Nanobody mutations against a bacterial anti-sigma factor antagonist

The site on this bacterial anti-sigma factor antagonist mixes polar loops with helices that expose both aliphatic and charged side chains. A binder has to cover nonpolar surface while replacing the hydrogen bonds that nearby polar groups would otherwise make with water.

Target sequence: MELRTTLNDTEMTIALSGELNTLTSPKLAAEIAAHIERINSLIMDFKECDYVSSAGIRVLLSTFKTLKKKQGNMQLINIGENFKEVLDATGLDAVFGLI

Starting nanobody (VHH): QVQLVESGGGLVQPGGSLRLSCAASGFNLRYFIMNWVRQPPGKGLEWVSGIADNTGITTYADSVEGRFTIIRDNDKKMVYLQMTSLKTEDTAVYYCAKDNFLGVGPGDPEGLEISEGQGTQVTVSS

In silico complex, binder last:
């Protein structure tokens, strides 16, 4: 799992490469935690990450709640078919504003 | 609609073996941490075992470690619990459970979506 982080003012973009699962989710959580207090917008780019398990979704949902609490936002972009299937099945596509 | 249907329970003697099955439908099993929980007579739910997503990491309650094996088959949409060296204290209704993100981590009872069915009864008795 590789993470590429770009900061532009208070907007952070994280490009994920690989699989977001039980073993890799702590790395994503740590990267978000390192920056969360100084940003108000997070863009998560899934162009190279189509496997996202329930462990990964827990990190995304926790992050979404944290940003919403401070009046920020979180966007998921470049979502592949497999990850979209999981979002549809859990009803989280509506939560994340994808529909 | 998520459905989890347990089967394979029965009456066995101490030291015996059983293999429980959980048929999963309404979601793609390969993306979810799956668990077995049980309810002994007159007691609350007790977590038994979990199997992680595509990592395949397994975890067990101390009381069953070394005797039970959790197995997933994503293509057949099945989760199994192979039980050996059964003891009378293993008597319980066994339920399959799906991780639903509500708890603080995998295997957290608050984060488990347990089947709405009756589970499968395991009775270990001489």

All structures and binding effects described here are computed, and none is an experimental measurement. Residues are numbered sequentially along each chain, without an antibody numbering scheme. Every mutation is in the binder, and each variant is compared with the parent sequence, the best design up to that point.

Variant 1. Aspartate 53 goes to serine. The aspartate rests against target Asn21 and hydrogen-bonds to target Thr22 and Ser53. The result is a large predicted loss, with no reliable binding pose. Serine is probably too short, and has too few acceptors, to replace the carboxylate.

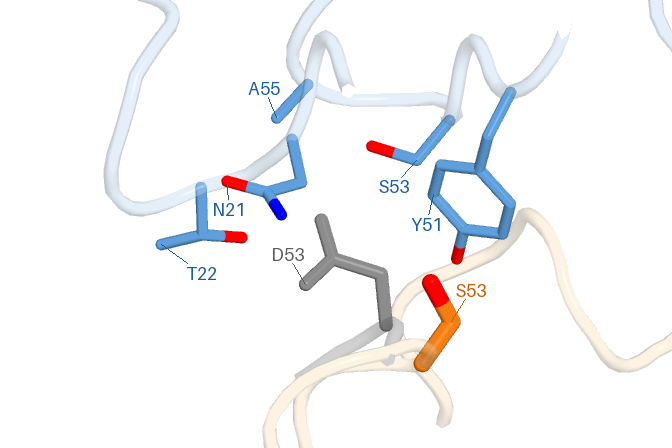
Aspartate 53 to serine, overlaid on the parent's pose, with the old side chain gray, the new one orange and target Asn21, Thr22, Tyr51, Ser53 and Ala55 blue. Each close-up shows one of several predicted models, with close polar atoms joined by dashes; the description keeps to bonds found in a majority of the models.

Variant 2. Aspartate 99 to serine changes a residue that hydrogen-bonds to target Ser54 and forms a salt bridge with target Arg58. The variant ranks far worse and cannot be placed with confidence. A neutral hydroxyl is presumably a poor substitute opposite the arginine's positive charge.

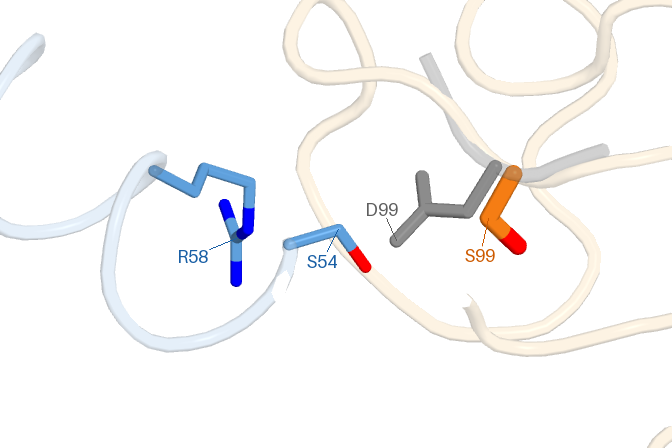
Aspartate 99 to serine, with target Ser54 and Arg58.

Variant 3. Phenylalanine 32 to leucine is paired with proline 106 to alanine. The ring lies against target Ser54 and Thr90, while the proline has no lasting target contact. The pair is predicted to be strongly deleterious, and no dependable pose emerges. Lost ring packing or a looser loop could be responsible.

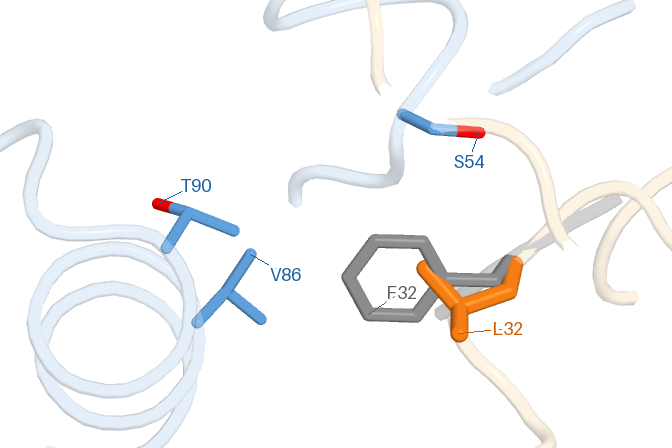
Phenylalanine 32 to leucine, with target Ser54, Val86 and Thr90.

Variant 4. The mutations are asparagine 28 to aspartate and phenylalanine 101 to lysine. The asparagine grazes target Glu85, and the ring covers target Ser54, Ile57 and Thr90. This variant ranks worse. Asp28 puts a negative charge near Glu85, Lys101 brushes the positive target Arg58, and binder Asp99 loses its packing against Ser54. Repulsion at either mutated site may contribute.

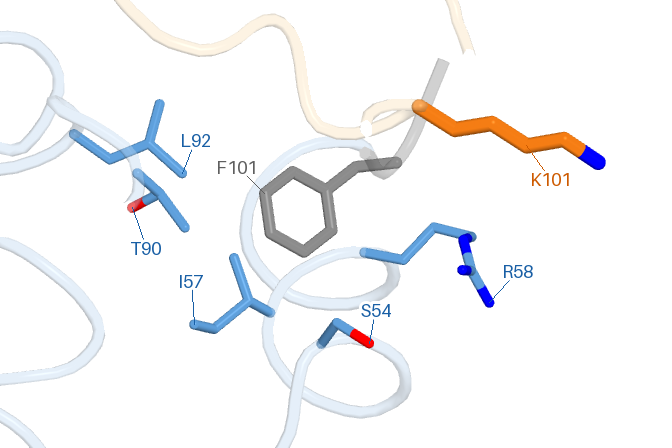
Phenylalanine 101 to lysine, with target Ser54, Ile57, Arg58 and Thr90.

Variant 5. Phenylalanine 101 to glycine removes the same ring from target Ser54, Ile57 and Thr90. This gives a predicted gain and becomes the parent sequence. Gly101 only skims the target, and binder Phe32 and Asp99 give up contacts with Ser54. In exchange, binder Phe32 reaches target Ala89, binder Ile33 meets target Ala55, and binder Lys98 hydrogen-bonds to the Ala89 backbone. Removing bulk seems to let the neighbors settle differently.

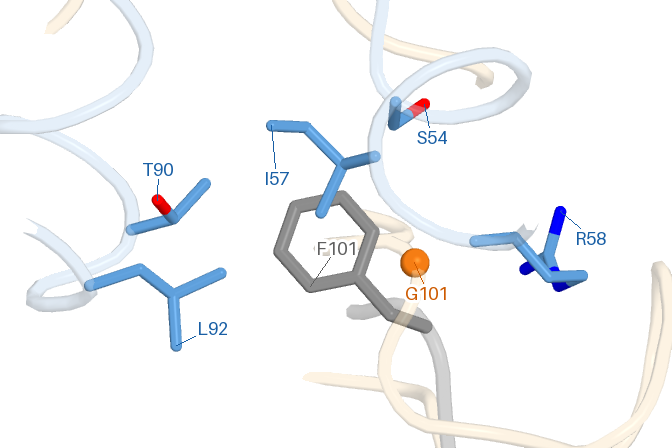
Phenylalanine 101 to glycine, with target Ser54, Ile57, Arg58 and Thr90.

Variant 6. Asparagine 100, which lies against target Thr90, goes to tyrosine, as does glycine 105, at the edge of target Arg58. The combination is computed to be highly unfavorable. Neither ring finds a new partner. Binder Pro106 gains Arg58, but the recently acquired contacts with target Ala55 and Ala89 disappear, suggesting that the added bulk shifts the loop.

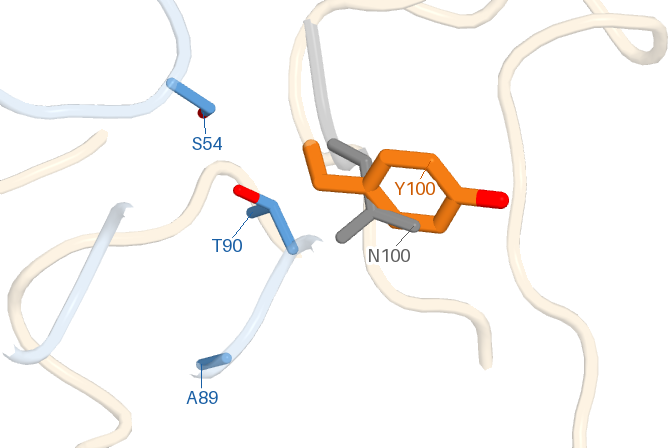
Asparagine 100 to tyrosine, with target Ser54, Ala89 and Thr90.

Variant 7. Arginine 30 to glycine accompanies glycine 105 to arginine. The Arg30 backbone hydrogen-bonds to target Tyr51, and Gly105 grazes target Arg58. A predicted loss follows. The backbone bond survives, Arg105 stays near Arg58, and among several packing shifts binder Ile33 leaves target Ala55. Extra flexibility at 30 and like charges at 105 are both plausible costs.

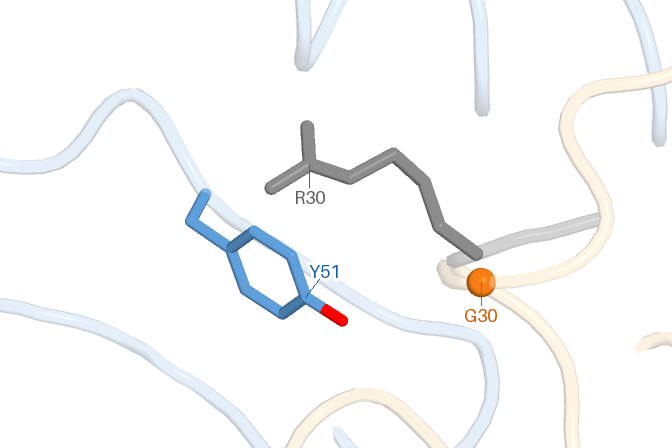
Arginine 30 to glycine, with target Tyr51.

Variant 8. Aspartate 99 goes to lysine and glycine 101 to methionine. The aspartate pairs with target Arg58 and makes a backbone hydrogen bond to target Ser54, while the glycine skims that helix. The variant ranks far worse and lacks a credible pose. Charge reversal opposite Arg58 is a likely cause, consistent with variant 2, although the methionine may also hurt.

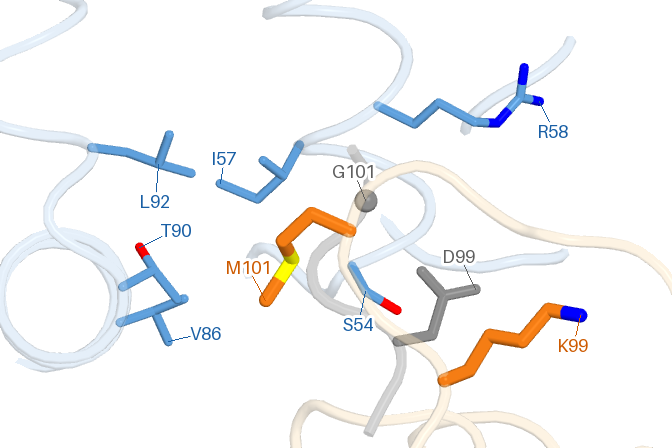
Glycine 101 to methionine and aspartate 99 to lysine, with target Ser54, Ile57, Arg58 and Thr90.

Variant 9. Asparagine 54 to isoleucine replaces an amide that hydrogen-bonds to target Glu19 and Asn21, in a residue whose backbone bonds to target Tyr51. The predicted loss is large. Isoleucine lies against Asn21 and Tyr51 but makes none of those bonds, and binder Ile57 leaves target Leu23. Nonpolar contact apparently cannot pay for unsatisfied polar groups here.

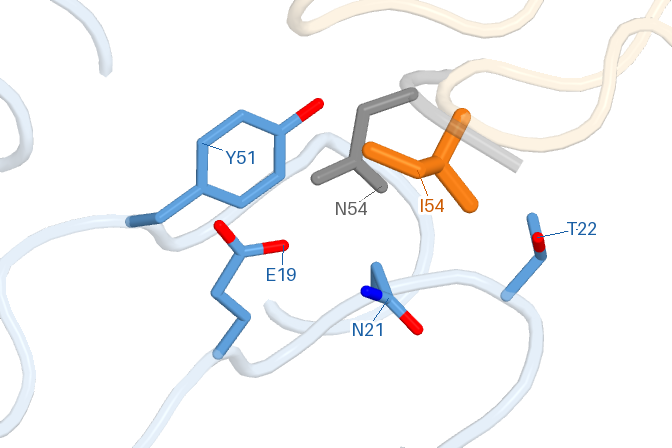
Asparagine 54 to isoleucine, with target Glu19, Asn21, Thr22 and Tyr51.

Variant 10. Asparagine 100 to histidine comes with valine 104 to isoleucine. The asparagine rests on target Thr90, and the valine just reaches target Arg58. Together they are predicted to be strongly deleterious. His100 makes only glancing contacts, Ile104 adds nothing, and binder Ile33 loses target Ala55. A poorer fit at 100 is plausible, but the two effects are not separated.

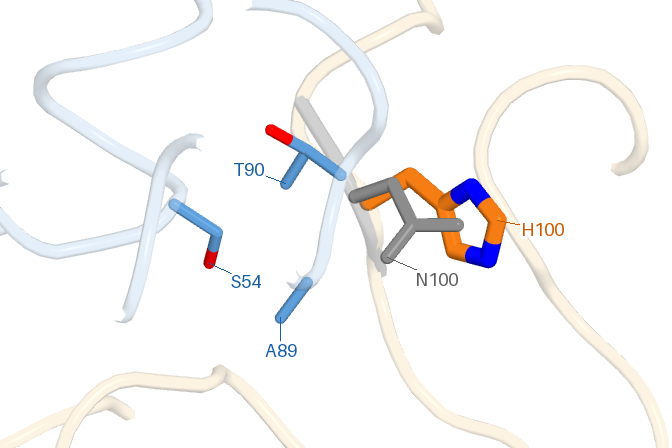
Asparagine 100 to histidine, with target Ser54, Ala89 and Thr90.

Variant 11. Glycine 101, lightly touching target Ser54, Ile57, Arg58 and Leu61, goes to tryptophan. It ranks far worse. The indole packs broadly across target Ser54, Ile57, Leu61, Thr90 and Leu92, yet the Ala55 and Ala89 contacts gained in variant 5 vanish. Filling this patch from position 101 probably keeps the neighboring residues from seating.

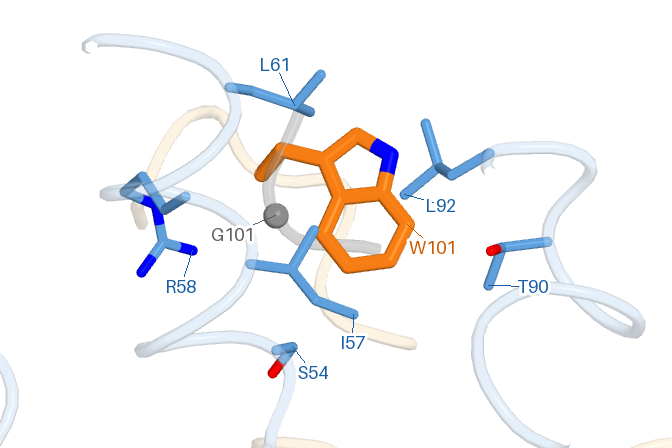
Glycine 101 to tryptophan, with target Ser54, Ile57, Leu61, Thr90 and Leu92.

Variant 12. Asparagine 100 to phenylalanine again changes the residue against target Thr90, this time alone. The mutation is computed to be unfavorable. The ring keeps Thr90 and adds target Ser54, Ile57 and Arg58, while binder Asp99 bonds to Ser54 through its side chain in place of its backbone. These contacts do not readily explain the loss.

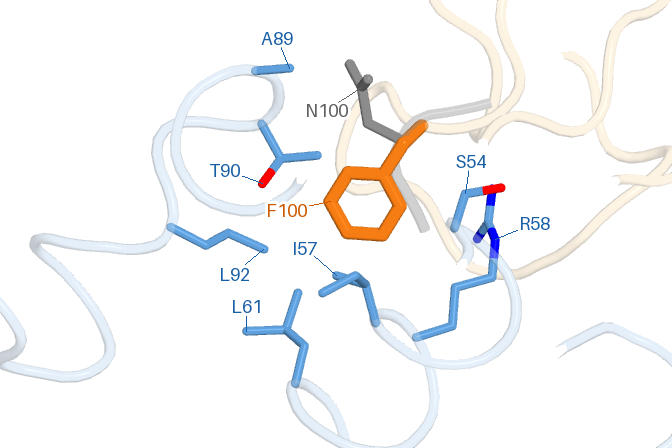
Asparagine 100 to phenylalanine, with target Ser54, Ile57, Arg58 and Thr90.

Variant 13. Tyrosine 31 goes to arginine and asparagine 54 to aspartate. The tyrosine sits against target Tyr51, Asn82 and Val86 and shares a backbone hydrogen bond with target Ser54; the asparagine bonds to target Glu19, Asn21 and Tyr51. A large predicted loss results, with no trustworthy pose. Losing the ring or placing a carboxylate beside Glu19 could each account for it.

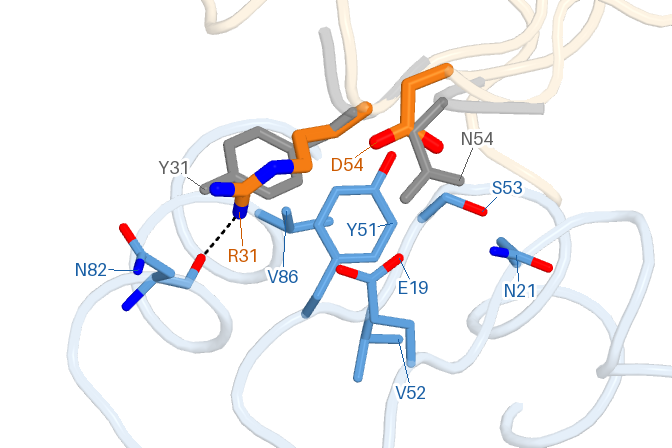
Tyrosine 31 to arginine and asparagine 54 to aspartate, with target Glu19, Asn21, Tyr51, Asn82 and Val86.

Variant 14. Isoleucine 33 to glutamine alters a residue that touches target Ala55 and bonds through its backbone to target Ser54. The variant ranks better and is carried forward as the parent sequence. Gln33 keeps only the backbone bond, and binder Phe32 loses target Ala89. The contacts do not explain the gain, though a polar side chain may be better solvated here.

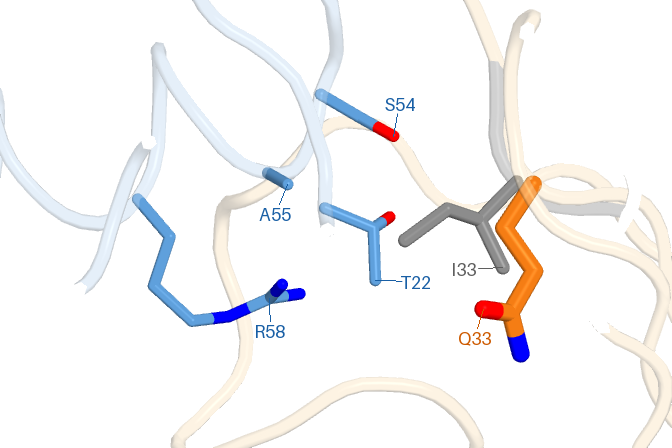
Isoleucine 33 to glutamine, with target Thr22, Ser54, Ala55 and Arg58.

Variant 15. Arginine 30 to tryptophan is combined with glycine 101 to glutamine. The Arg30 backbone bonds to target Tyr51, and Gly101 skims the helix around target Ile57. The pair is computed to be highly unfavorable. Trp30 adds packing against Tyr51, Gln101 merely brushes target Arg58, and binder Phe32, Gln33 and Asn100 lose their hold on target Val86, Ser54 and Thr90, respectively. A side chain at 101 may again disturb its neighbors.

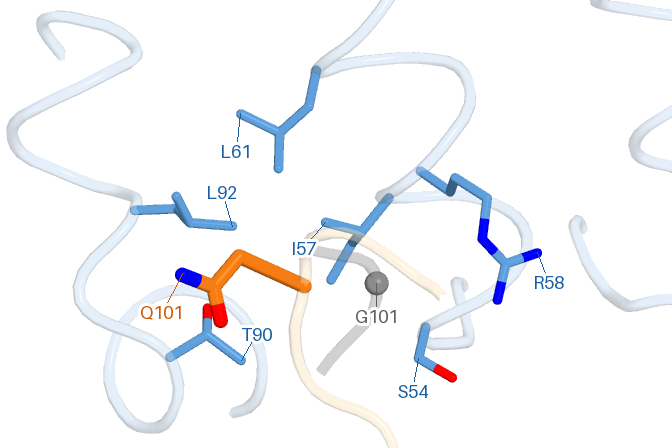
Glycine 101 to glutamine, with target Ser54, Ile57, Arg58 and Leu61.

Variant 16. Arginine 30, with its backbone bond to target Tyr51, now goes to tryptophan alone. This is predicted to be neutral, and the parent sequence stays. The bond persists, and the indole leans on Tyr51 without evident benefit. The loss in variant 15 therefore points to glutamine at 101.

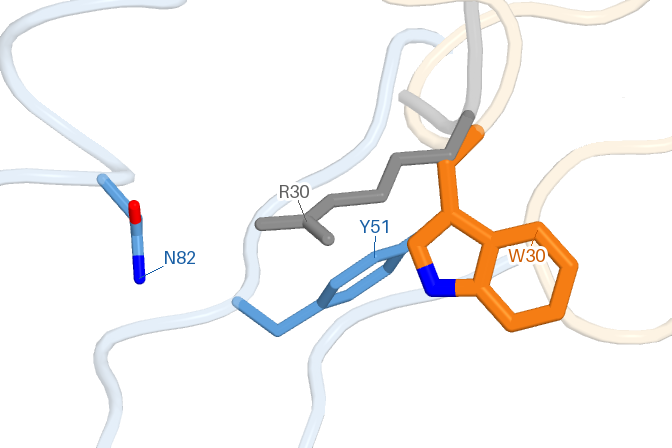
Arginine 30 to tryptophan, with target Tyr51 and Asn82.

Variant 17. Valine 104, in marginal contact with target Arg58, goes to tyrosine. The variant ranks about level and is not kept. Tyr104 is equally peripheral, although binder Leu102 slips off target Leu92. The side chain at 104 probably faces mostly solvent.

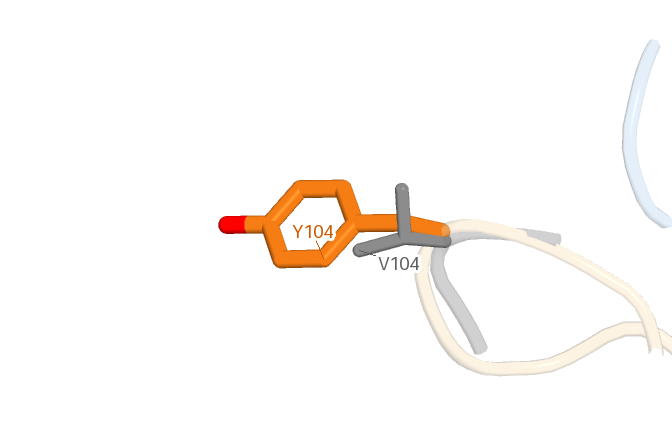
Valine 104 to tyrosine, with no target residue near enough to draw.

Variant 18. Glycine 105 to alanine adds a methyl group to a residue that grazes target Arg58. Predicted binding is essentially unchanged, so the glycine remains. Ala105 makes the same faint contact, and binder Pro106 settles against Arg58. There appears to be room for a small side chain, but little reward.

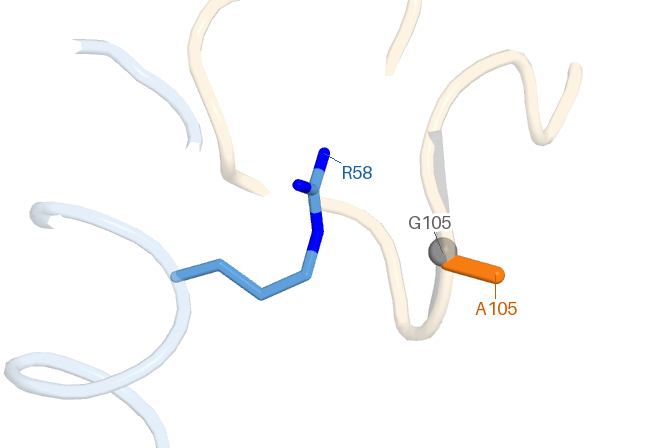
Glycine 105 to alanine, with target Arg58.

Variant 19. Asparagine 28 goes to proline and leucine 102 to tyrosine. The asparagine brushes target Glu85, and the leucine rests on target Leu92. The pair is predicted to be beneficial, and both are kept. Pro28 packs against Glu85. Tyr102 retains Leu92, hydrogen-bonds to the target Thr90 backbone and bonds through its own backbone to target Arg58. Binder Tyr31 and Phe32 also pick up target Asn82 and Ala89, respectively. Proline may stiffen its loop while tyrosine adds a polar anchor, but neither can be credited alone.

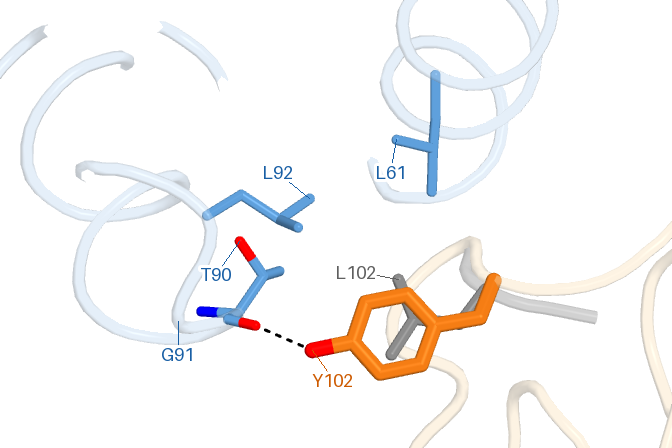
Leucine 102 to tyrosine, with target Leu61, Thr90, Gly91 and Leu92.

The best design is variant 19, which carries asparagine 28 to proline, isoleucine 33 to glutamine, phenylalanine 101 to glycine and leucine 102 to tyrosine. It ranks far better than the start, and its interface is predicted with confidence.

Final sequence: QVQLVESGGGLVQPGGSLRLSCAASGFPLRYFQMNWVRQPPGKGLEWVSGIADNTGITTYADSVEGRFTIIRDNDKKMVYLQMTSLKTEDTAVYYCAKDNGYGVGPGDPEGLEISEGQGTQVTVSS

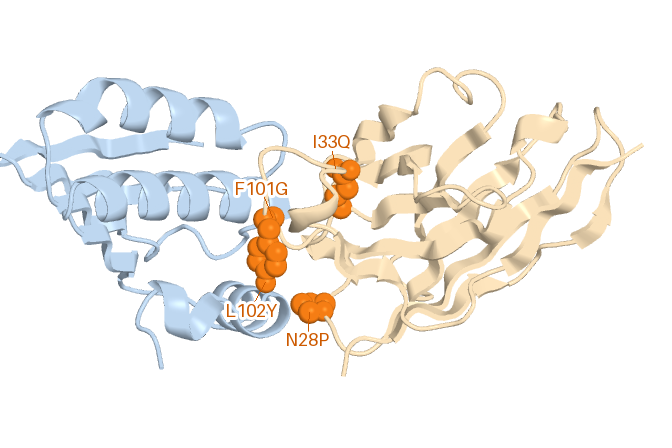
The final complex, with the target pale blue, the binder pale orange and the side chains that differ from the start as orange spheres.

Against this target, the predictions favor a binder with closely matched polar anchors: Asp53 for target Thr22 and Ser53, Asn54 for target Glu19 and Asn21, and Asp99 for target Arg58. Aromatic Tyr31 and Phe32 cover the target surface from Tyr51 to Val86 and Thr90, although each is changed only in a paired mutation. Around this core they favor glycine at 101, asparagine at 100, glutamine over isoleucine at 33, and Pro28 together with Tyr102. Tryptophan at 30, tyrosine at 104 and alanine at 105 are tolerated without gain.

The predictions disfavor removing the anchors' hydrogen-bonding groups and putting bulky side chains at 100 or 101, even when these touch more of the target. Like charges near target Glu19, Arg58 or Glu85 also seem best avoided, though that evidence comes only from paired mutations.